The target was the intracellular proteinase inhibitor BsuPI domain-containing protein from Mariniphaga sediminis.

Target sequence: MDEKTKKKQCCLFAFLDVWDSSFAPGCTIDVPVHIINDTCEKWNGFIELSVMFEGEKVNRQNISCELAGLGKEVYEEKMKLPSEKGKYELVAEITYNSESVKSIRDFKIK

Starting nanobody, numbered sequentially along the chain: DVQLQASGGGSVQAGGSLRLSCVASQNIFATSVVGWYRQVPGSQRERVALIIDSKTYYAGSVEGRFTISRDNAKNSIYLQMNNLKPEDSAVYYCRAVDDRDYWGQGTQVTVSS

Folding the sequences together gives this model.
């Protein structure tokens, strides 16, 4: 799976720890979401975790985050996938200083 | 092989209504992402409406005026188009996506001022 993360020059980084590229229709998957705060300051915010079909957010949930300066965490999320076969994207997005940091995984429902 | 047959296009005055239909030769709509797209000559095909996971999604330019629906018993999807505008003039295509991508042949909609 190609990583399509567009890394910003800011010091927050998200990573989707999902390596399978194919799932069954309508299944619930475990989505470990890693976040790294590479600043010296505490950060409070949200990660938006979503499933996308051709640009449309077809499922989304927010993860409340609190990270110490130079901290890192793993948030263990569950996400129910759509019932329809096809090509999708799993996206974790942080907004920081009015900019977006994303981690993207392509996957299929088969 | 699955065939999608679109129909219901035609000419209408601005403010009018049309209902597009798309019938599948096999029962695929129940398990597919389904949608309607449109294309004006010289432009890229654009998405108008989708059904995914029993939820509907619309292009901003048609929201509140168009309604996508699915009737699995008839192997059909529909697009109800109300309050039509000249900029809605296009060839409209139905689509179904599962492990393959299926398109109808298109049906012309022409809205005159």
């Amino acid at each position: 799976m190609d990583e399509k993360t567009k890394k910003k020059q800011c010091c927050l980084f998200a990573f989707l720890d999902v390596w399978d590229s194919s799932f069954a229709p309508g299944c619930t998957i475990d989505v470990p979401v890693h976040i790294i705060n590479d600043t010296c300051e505490k950060w409070n915010g949200f990660i938006e975790l979503s499933v996308m079909f051709e640009g449309e957010k077809v499922n989304r949930q927010n993860i409340s985050c609190e990270l110490a300066g130079l901290g890192k965490e793993v948030y263990e999320e569950k996400m129910k996938l759509p019932s329809e076969k096809g090509k999708y994207e799993l996206v974790a997005e942080i907004t920081y200083n009015s900019e977006s940091v994303k981690s993207i995984r392509d996957f299929k429902i088969k | 092989d699955v065939q999608l047959q679109a129909s219901g296009g035609g000419s209408v005055q601005a403010g009018g209504s049309l209902r597009l239909s798309c019938v599948a030769s096999q029962n695929i709509f129940a398990t597919s992402v389904v949608g309607w797209y449109r294309q004006v000559p010289g432009s890229q095909r654009e998405r108008v409406a989708l059904i995914i996971d029993s939820k509907t999604y619309y292009a901003g330019s048609v929201e509140g005026r168009f309604t996508i629906s699915r009737d699995n018993a008839k192997n059909s999807i529909y697009l109800q188009m109300n309050n039509l505008k000249p900029e809605d003039s296009a060839v409209y295509y139905c689509r179904a996506v599962d492990d393959r991508d299926y398109w109808g042949q298109g049906t012309q909609v022409t809205v005159s001022s």

All structures and binding effects here were predicted by computation, not measured in a laboratory.

## Candidate 1

We begin with V33->P/K55->L/Y57->F. In the binder's CDR1, V33 rested against target F53 and E84. In CDR2, K55 grazed target V58, and Y57 lay against target E56 and V58.

Adding these replacements was predicted to make binding tighter, and this became the current lead.

P33 and F57 kept the old contacts, while L55 settled against V58. Binder T31 gained a backbone hydrogen bond with target K85, framework R47 a salt bridge with target E54, and I52 contact with target Y88. Leucine plausibly suited the nonpolar valine, and proline may have stiffened CDR1, but their contributions could not be separated.

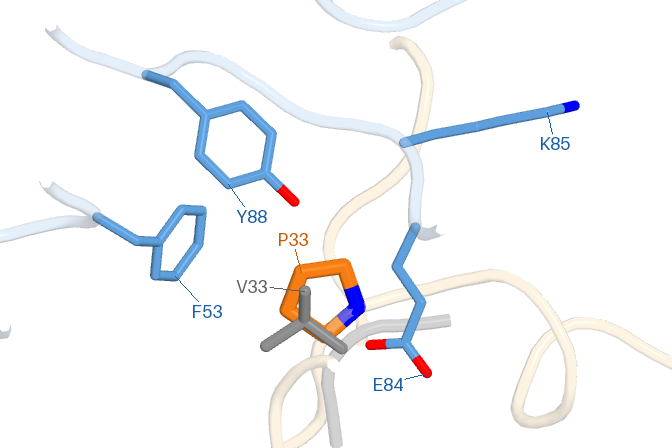
V33->P beside target F53, E84, K85 and Y88, with the old side chain gray, the new one orange and target residues blue. Throughout, dashed lines are the polar contacts of just the one model drawn; the text counts only contacts that most of the models share.

## Candidate 2

Next came S32->K/F57->Y. Binder S32, in CDR1, only brushed target E84, while F57 lay against target E56 and V58.

Assessed against the target, this variant showed a large predicted loss in affinity.

No reliable bound arrangement emerged. Tyrosine at 57 had been accommodated in the starting design, so suspicion fell more on the long, charged lysine, though it was not tested alone.

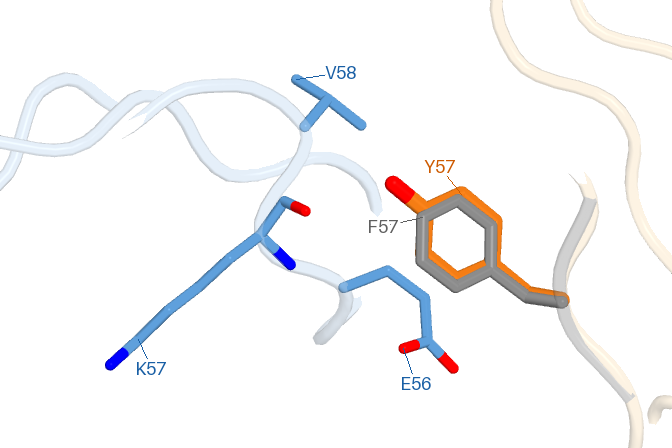
F57->Y overlaid on the earlier design's pose, with target E56, K57 and V58.

## Candidate 3

In D53->G/D99->V, the binder's CDR2 residue D53 had touched target P82, hydrogen-bonded to S83 and used its backbone to bond with E84. Binder D99, in CDR3, had no lasting contact.

On evaluation, this binder was predicted to bind far more weakly than the current lead.

It could not be placed with confidence. Glycine removed a side chain that accepts hydrogen bonds and probably loosened the loop, although the valine may also have mattered.

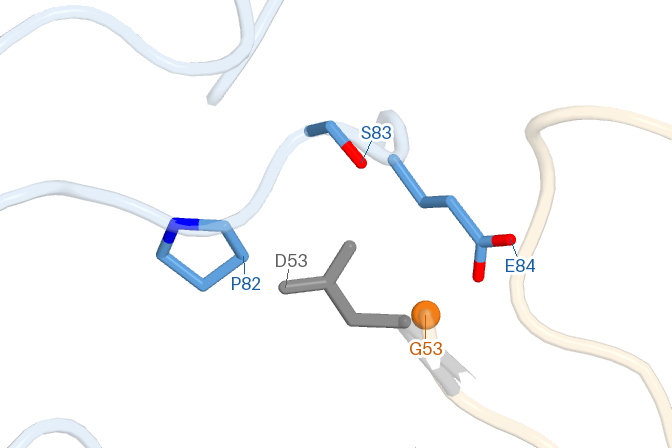
D53->G superimposed on the earlier pose, near target P82, S83 and E84.

## Candidate 4

S32->L/D53->V/F57->H changed the binder's light touch on target E84, its link to the P82–E84 loop and its ring against E56 and V58, respectively.

This mutant was expected to bind the target much less avidly than the current lead.

Its position was unresolved. Valine, like glycine, cannot offer aspartate's side-chain hydrogen bonds, a possible common cause obscured here by the other replacements.

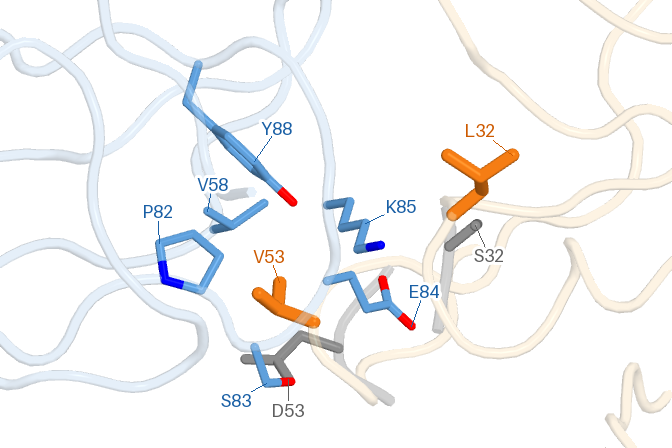
D53->V and S32->L, with target V58, P82, S83, E84, K85 and Y88.

## Candidate 5

Then came S54->G/D98->N. The binder's S54, in CDR2, made no steady contact, while D98, in CDR3, formed a salt bridge with target K85.

Under this variant, interaction with the target was predicted to be favoured, and it became the current lead.

G54 stayed clear of the target, and neutral N98 only grazed K85. Binder D53 also lost its hydrogen bond to target S83, and F57 its contact with V58. The contacts did not explain the gain; perhaps glycine eased a turn in CDR2.

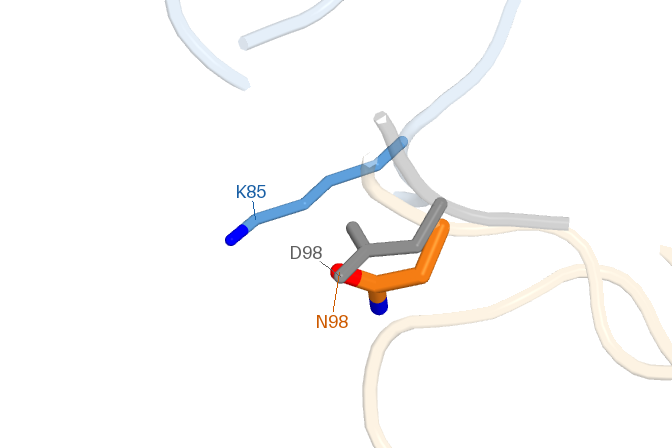
D98->N beside target K85.

## Candidate 6

In P33->K/F57->H/V97->M, binder P33 had rested on target F53 and E84, F57 on target E56, and the CDR3 residue V97 on target F53.

The variant was thought to leave the binder less able to bind, so the current lead stayed.

K33 kept proline's partners and added hydrogen bonds to target Y88 and the K85 backbone. H57 hydrogen-bonded to E56, and M97 still touched F53. Binder D99 reached K85, and D53 regained its bond to S83, though close to the like charge of E84. Meanwhile, the binder's T31–K85 backbone bond, R47–E54 salt bridge and L50–F53 packing disappeared. The new polar contacts apparently did not make up for those displaced.

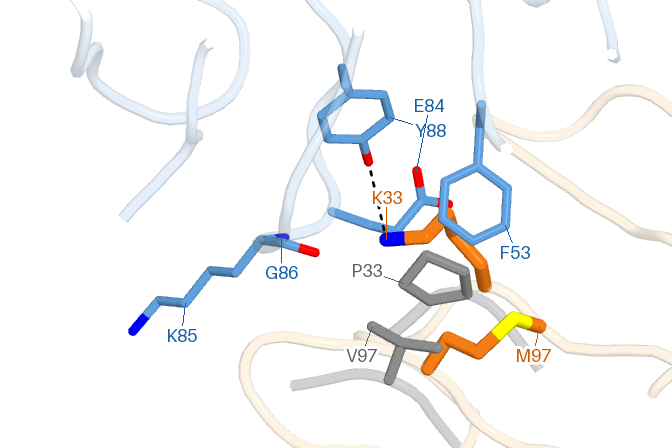
P33->K and V97->M among target F53, E84, K85, G86 and Y88.

## Candidate 7

P33->L/L50->I altered binder residues on target F53: P33, which also touched E84, and L50 in CDR2.

Making these replacements was predicted to weaken binding greatly.

No dependable complex was found. Both new side chains were nonpolar, so shape probably mattered: leucine lacks proline's backbone restraint, and isoleucine branches closer to the backbone than leucine.

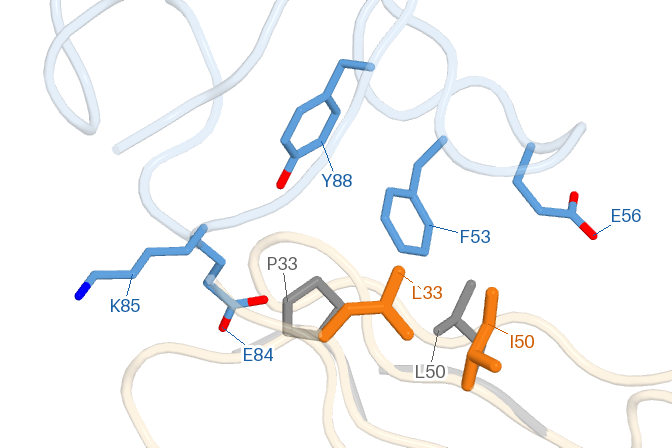
P33->L and L50->I laid over the earlier pose, with target F53, E56, E84, K85 and Y88.

## Candidate 8

With A30->P/I52->V, the binder's A30, in CDR1, had just skimmed target E84. I52, in CDR2, had sat against target F53, V58 and Y88.

Against the target, this variant gave a computed gain in affinity and became the current lead.

P30 remained peripheral, V52 kept all of isoleucine's partners, and binder F57 regained contact with V58. The smaller valine may have let CDR2 settle onto this hydrophobic patch, or proline may have steadied CDR1.

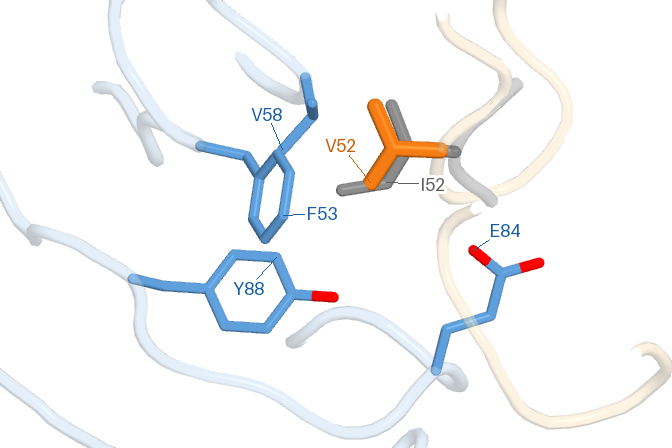
I52->V with target F53, V58, E84 and Y88.

## Candidate 9

Next was L50->V/I51->F, both in CDR2. Binder L50 lay against target F53, and I51 scarcely reached target E84.

When evaluated, this binder was predicted to bind more weakly than the current lead.

V50 still touched F53 and F51 still skimmed E84, so the contacts gave no clear explanation. Valine, branched near the backbone like the earlier isoleucine, may have fitted less well, or phenylalanine may have crowded the binder's own fold.

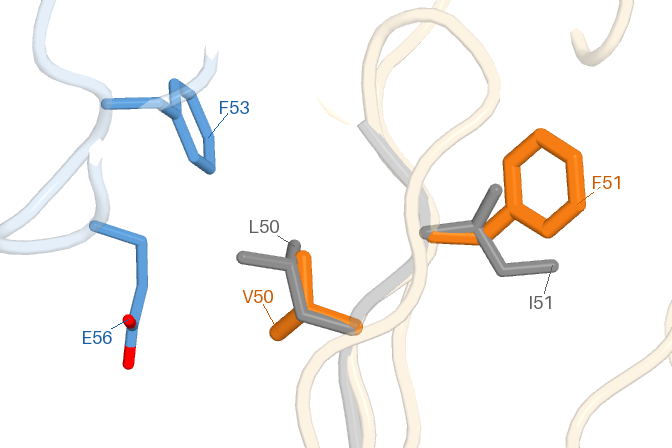
L50->V and I51->F, shown with target F53 and E56.

## Candidate 10

S32->T/P33->A changed neighbours in the binder's CDR1. S32 brushed target E84, and P33 rested on target F53 and E84.

The mutant was expected to bind far less avidly than the current lead.

Even these modest changes left no trustworthy placement. Alanine, like lysine and leucine before it, gave up proline's rigidity, while threonine added branching next door. Either could have reshaped the loop.

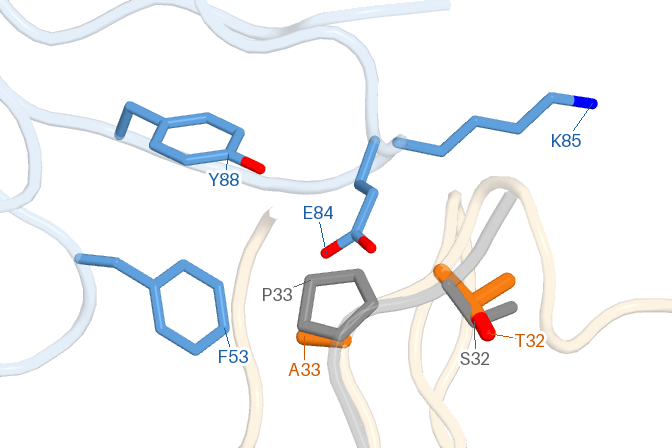
P33->A and S32->T overlaid on the earlier pose, near target F53, E84, K85 and Y88.

## Candidate 11

In P30->E/L50->R/V52->K, binder P30 had grazed target E84, L50 had touched target F53, and V52 had nestled against F53, V58 and Y88.

With this variant, interaction was predicted to be strongly disfavoured.

The binding mode was uncertain. Arginine and lysine put charges where the target offered a hydrophobic patch, probably a costly place to shed water. Glutamate might also have repelled E84.

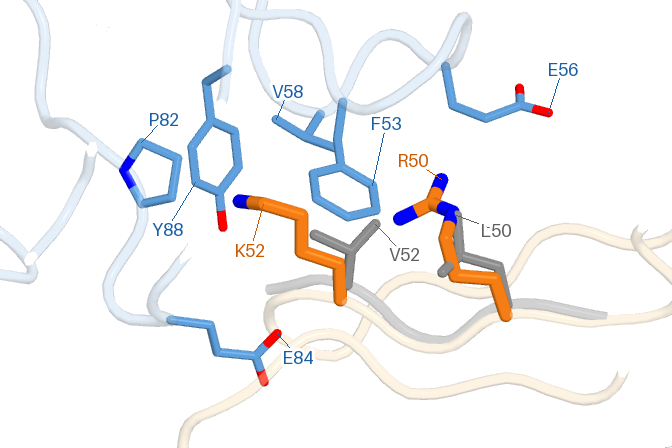
V52->K and L50->R on the earlier pose, with target F53, E56, V58, P82, E84 and Y88.

## Candidate 12

P30->L/S32->G/G54->R involved binder residues in CDR1 and CDR2 that each made only glancing contact with target E84.

This variant was thought to leave the binder much less able to bind.

No convincing pose emerged. With so little direct contact at stake, loop shape was the likelier cause, since each replacement added or removed a glycine or proline.

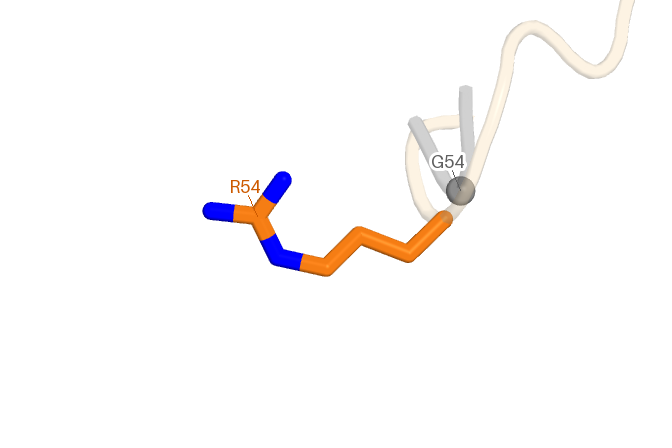
G54->R laid onto the earlier pose, with no target residue near enough to draw.

## Candidate 13

Then came L55->G/F57->L in CDR2. Both original binder residues leaned on target V58, and F57 also on E56.

Introducing this pair was predicted to make binding much weaker.

G55 made no lasting contact, and L57 touched only E56. Binder R47 also lost its hydrogen bond to the backbone of target E54. Uncovering V58 probably cost hydrophobic packing, mirroring the first candidate, where L55 had come to cover it.

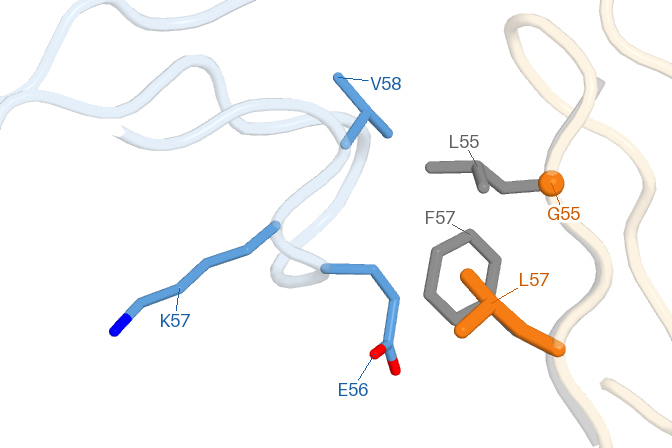
F57->L and L55->G beside target E56, K57 and V58.

## Candidate 14

In T31->P/S32->K, the binder's T31 had bonded backbone to backbone with target K85, and S32 had brushed target E84.

Judged against the target, the variant showed a steep predicted loss in affinity.

It had no reliable placement. Proline lacks an amide hydrogen and restricts the backbone, either of which could have upset the K85 bond. However, K32 had also appeared in an earlier large loss.

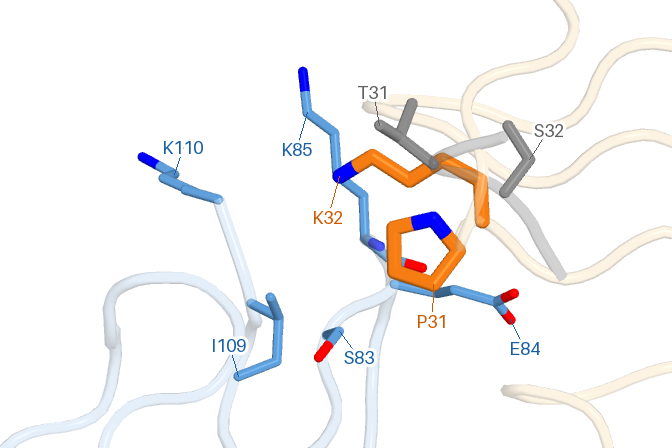
T31->P and S32->K superimposed on the earlier pose, with target S83, E84, K85, I109 and K110.

## Candidate 15

T31->N/I51->Y changed the binder residue bonded to the backbone of target K85, together with a CDR2 residue that skimmed target E84.

Once evaluated, this binder was predicted to bind far more weakly than the current lead.

The complex was unresolved. Asparagine could in principle make the same backbone bond, so threonine's branched shape may have helped position the loop. Alternatively, an aromatic ring at 51 may again have fitted poorly.

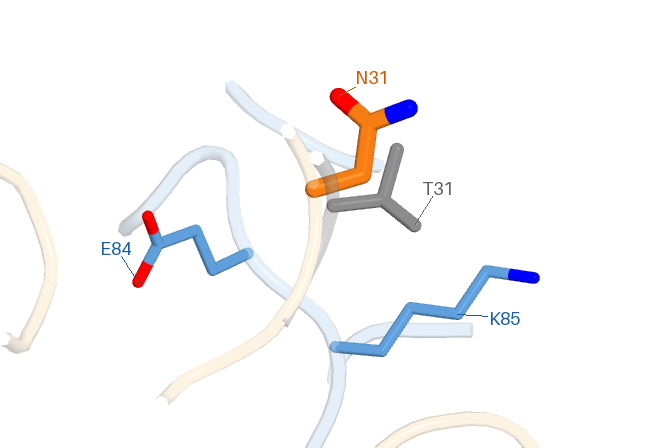
T31->N overlaid on the earlier pose, beside target E84 and K85.

## Candidate 16

In T31->Q/F57->Y, binder T31 had held the backbone of target K85, and F57 had covered target E56 and V58.

This mutant was expected to bind much less avidly than the current lead.

No confident arrangement was found. Every replacement of T31 had now accompanied a large predicted loss, consistent with a role in loop shape, but so had both returns to tyrosine at 57. Neither was isolated.

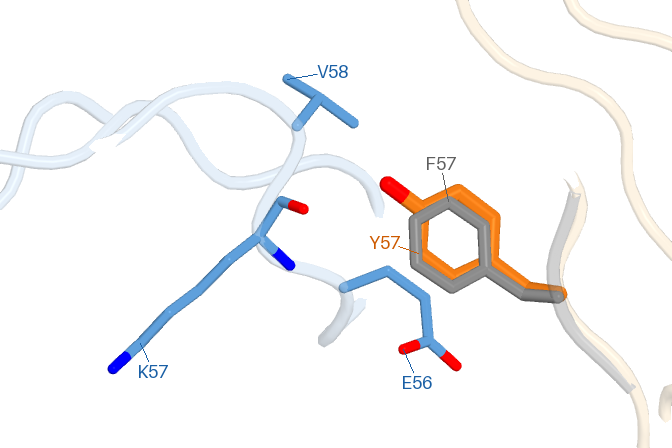
F57->Y on the earlier pose, with target E56, K57 and V58.

## What the target wanted

The best design was candidate 8, carrying A30->P/V33->P/I52->V/S54->G/K55->L/Y57->F/D98->N. It was predicted to bind far better than the start, with a confidently modelled interface.

Final sequence: DVQLQASGGGSVQAGGSLRLSCVASQNIFPTSPVGWYRQVPGSQRERVALIVDGLTFYAGSVEGRFTISRDNAKNSIYLQMNNLKPEDSAVYYCRAVNDRDYWGQGTQVTVSS

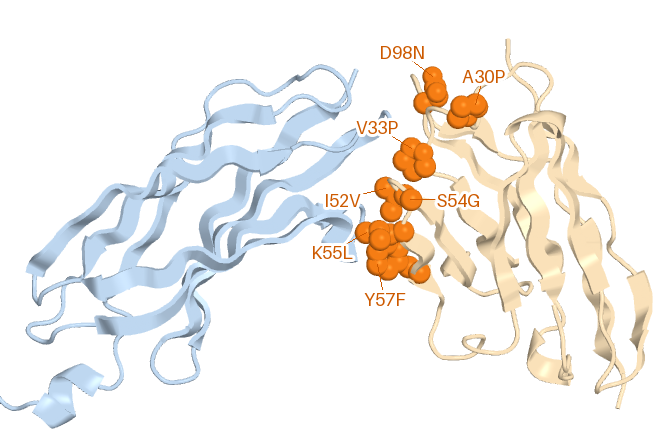
The final complex, with the target pale blue, the binder pale orange and side chains that differ from the start as orange spheres.

The predictions favoured well-fitted nonpolar side chains over the target's F53, V58 and Y88. Binder P33 and L50 met F53, the compact V52 reached the whole patch, and L55 and the aromatic F57 covered V58.

Around that patch, they favoured keeping the polar anchors. Binder T31 bonded to the backbone of target K85, while D53 touched P82 and hydrogen-bonded to S83 and E84. Binder arginines answered the target's glutamates: R47 with E54 and E56, R70 with E84, and R95 with E54. These arginines were never varied, and the salt bridge from binder position 98 proved dispensable in the models.

The predictions argued against charges at binder positions 33, 50 and 52, aromatic rings at 51, and smaller side chains at 55 and 57. They also favoured leaving T31, S32, P33 and D53 alone, even though S32 hardly met the target. Because replacements always came in groups, these preferences remained inferences.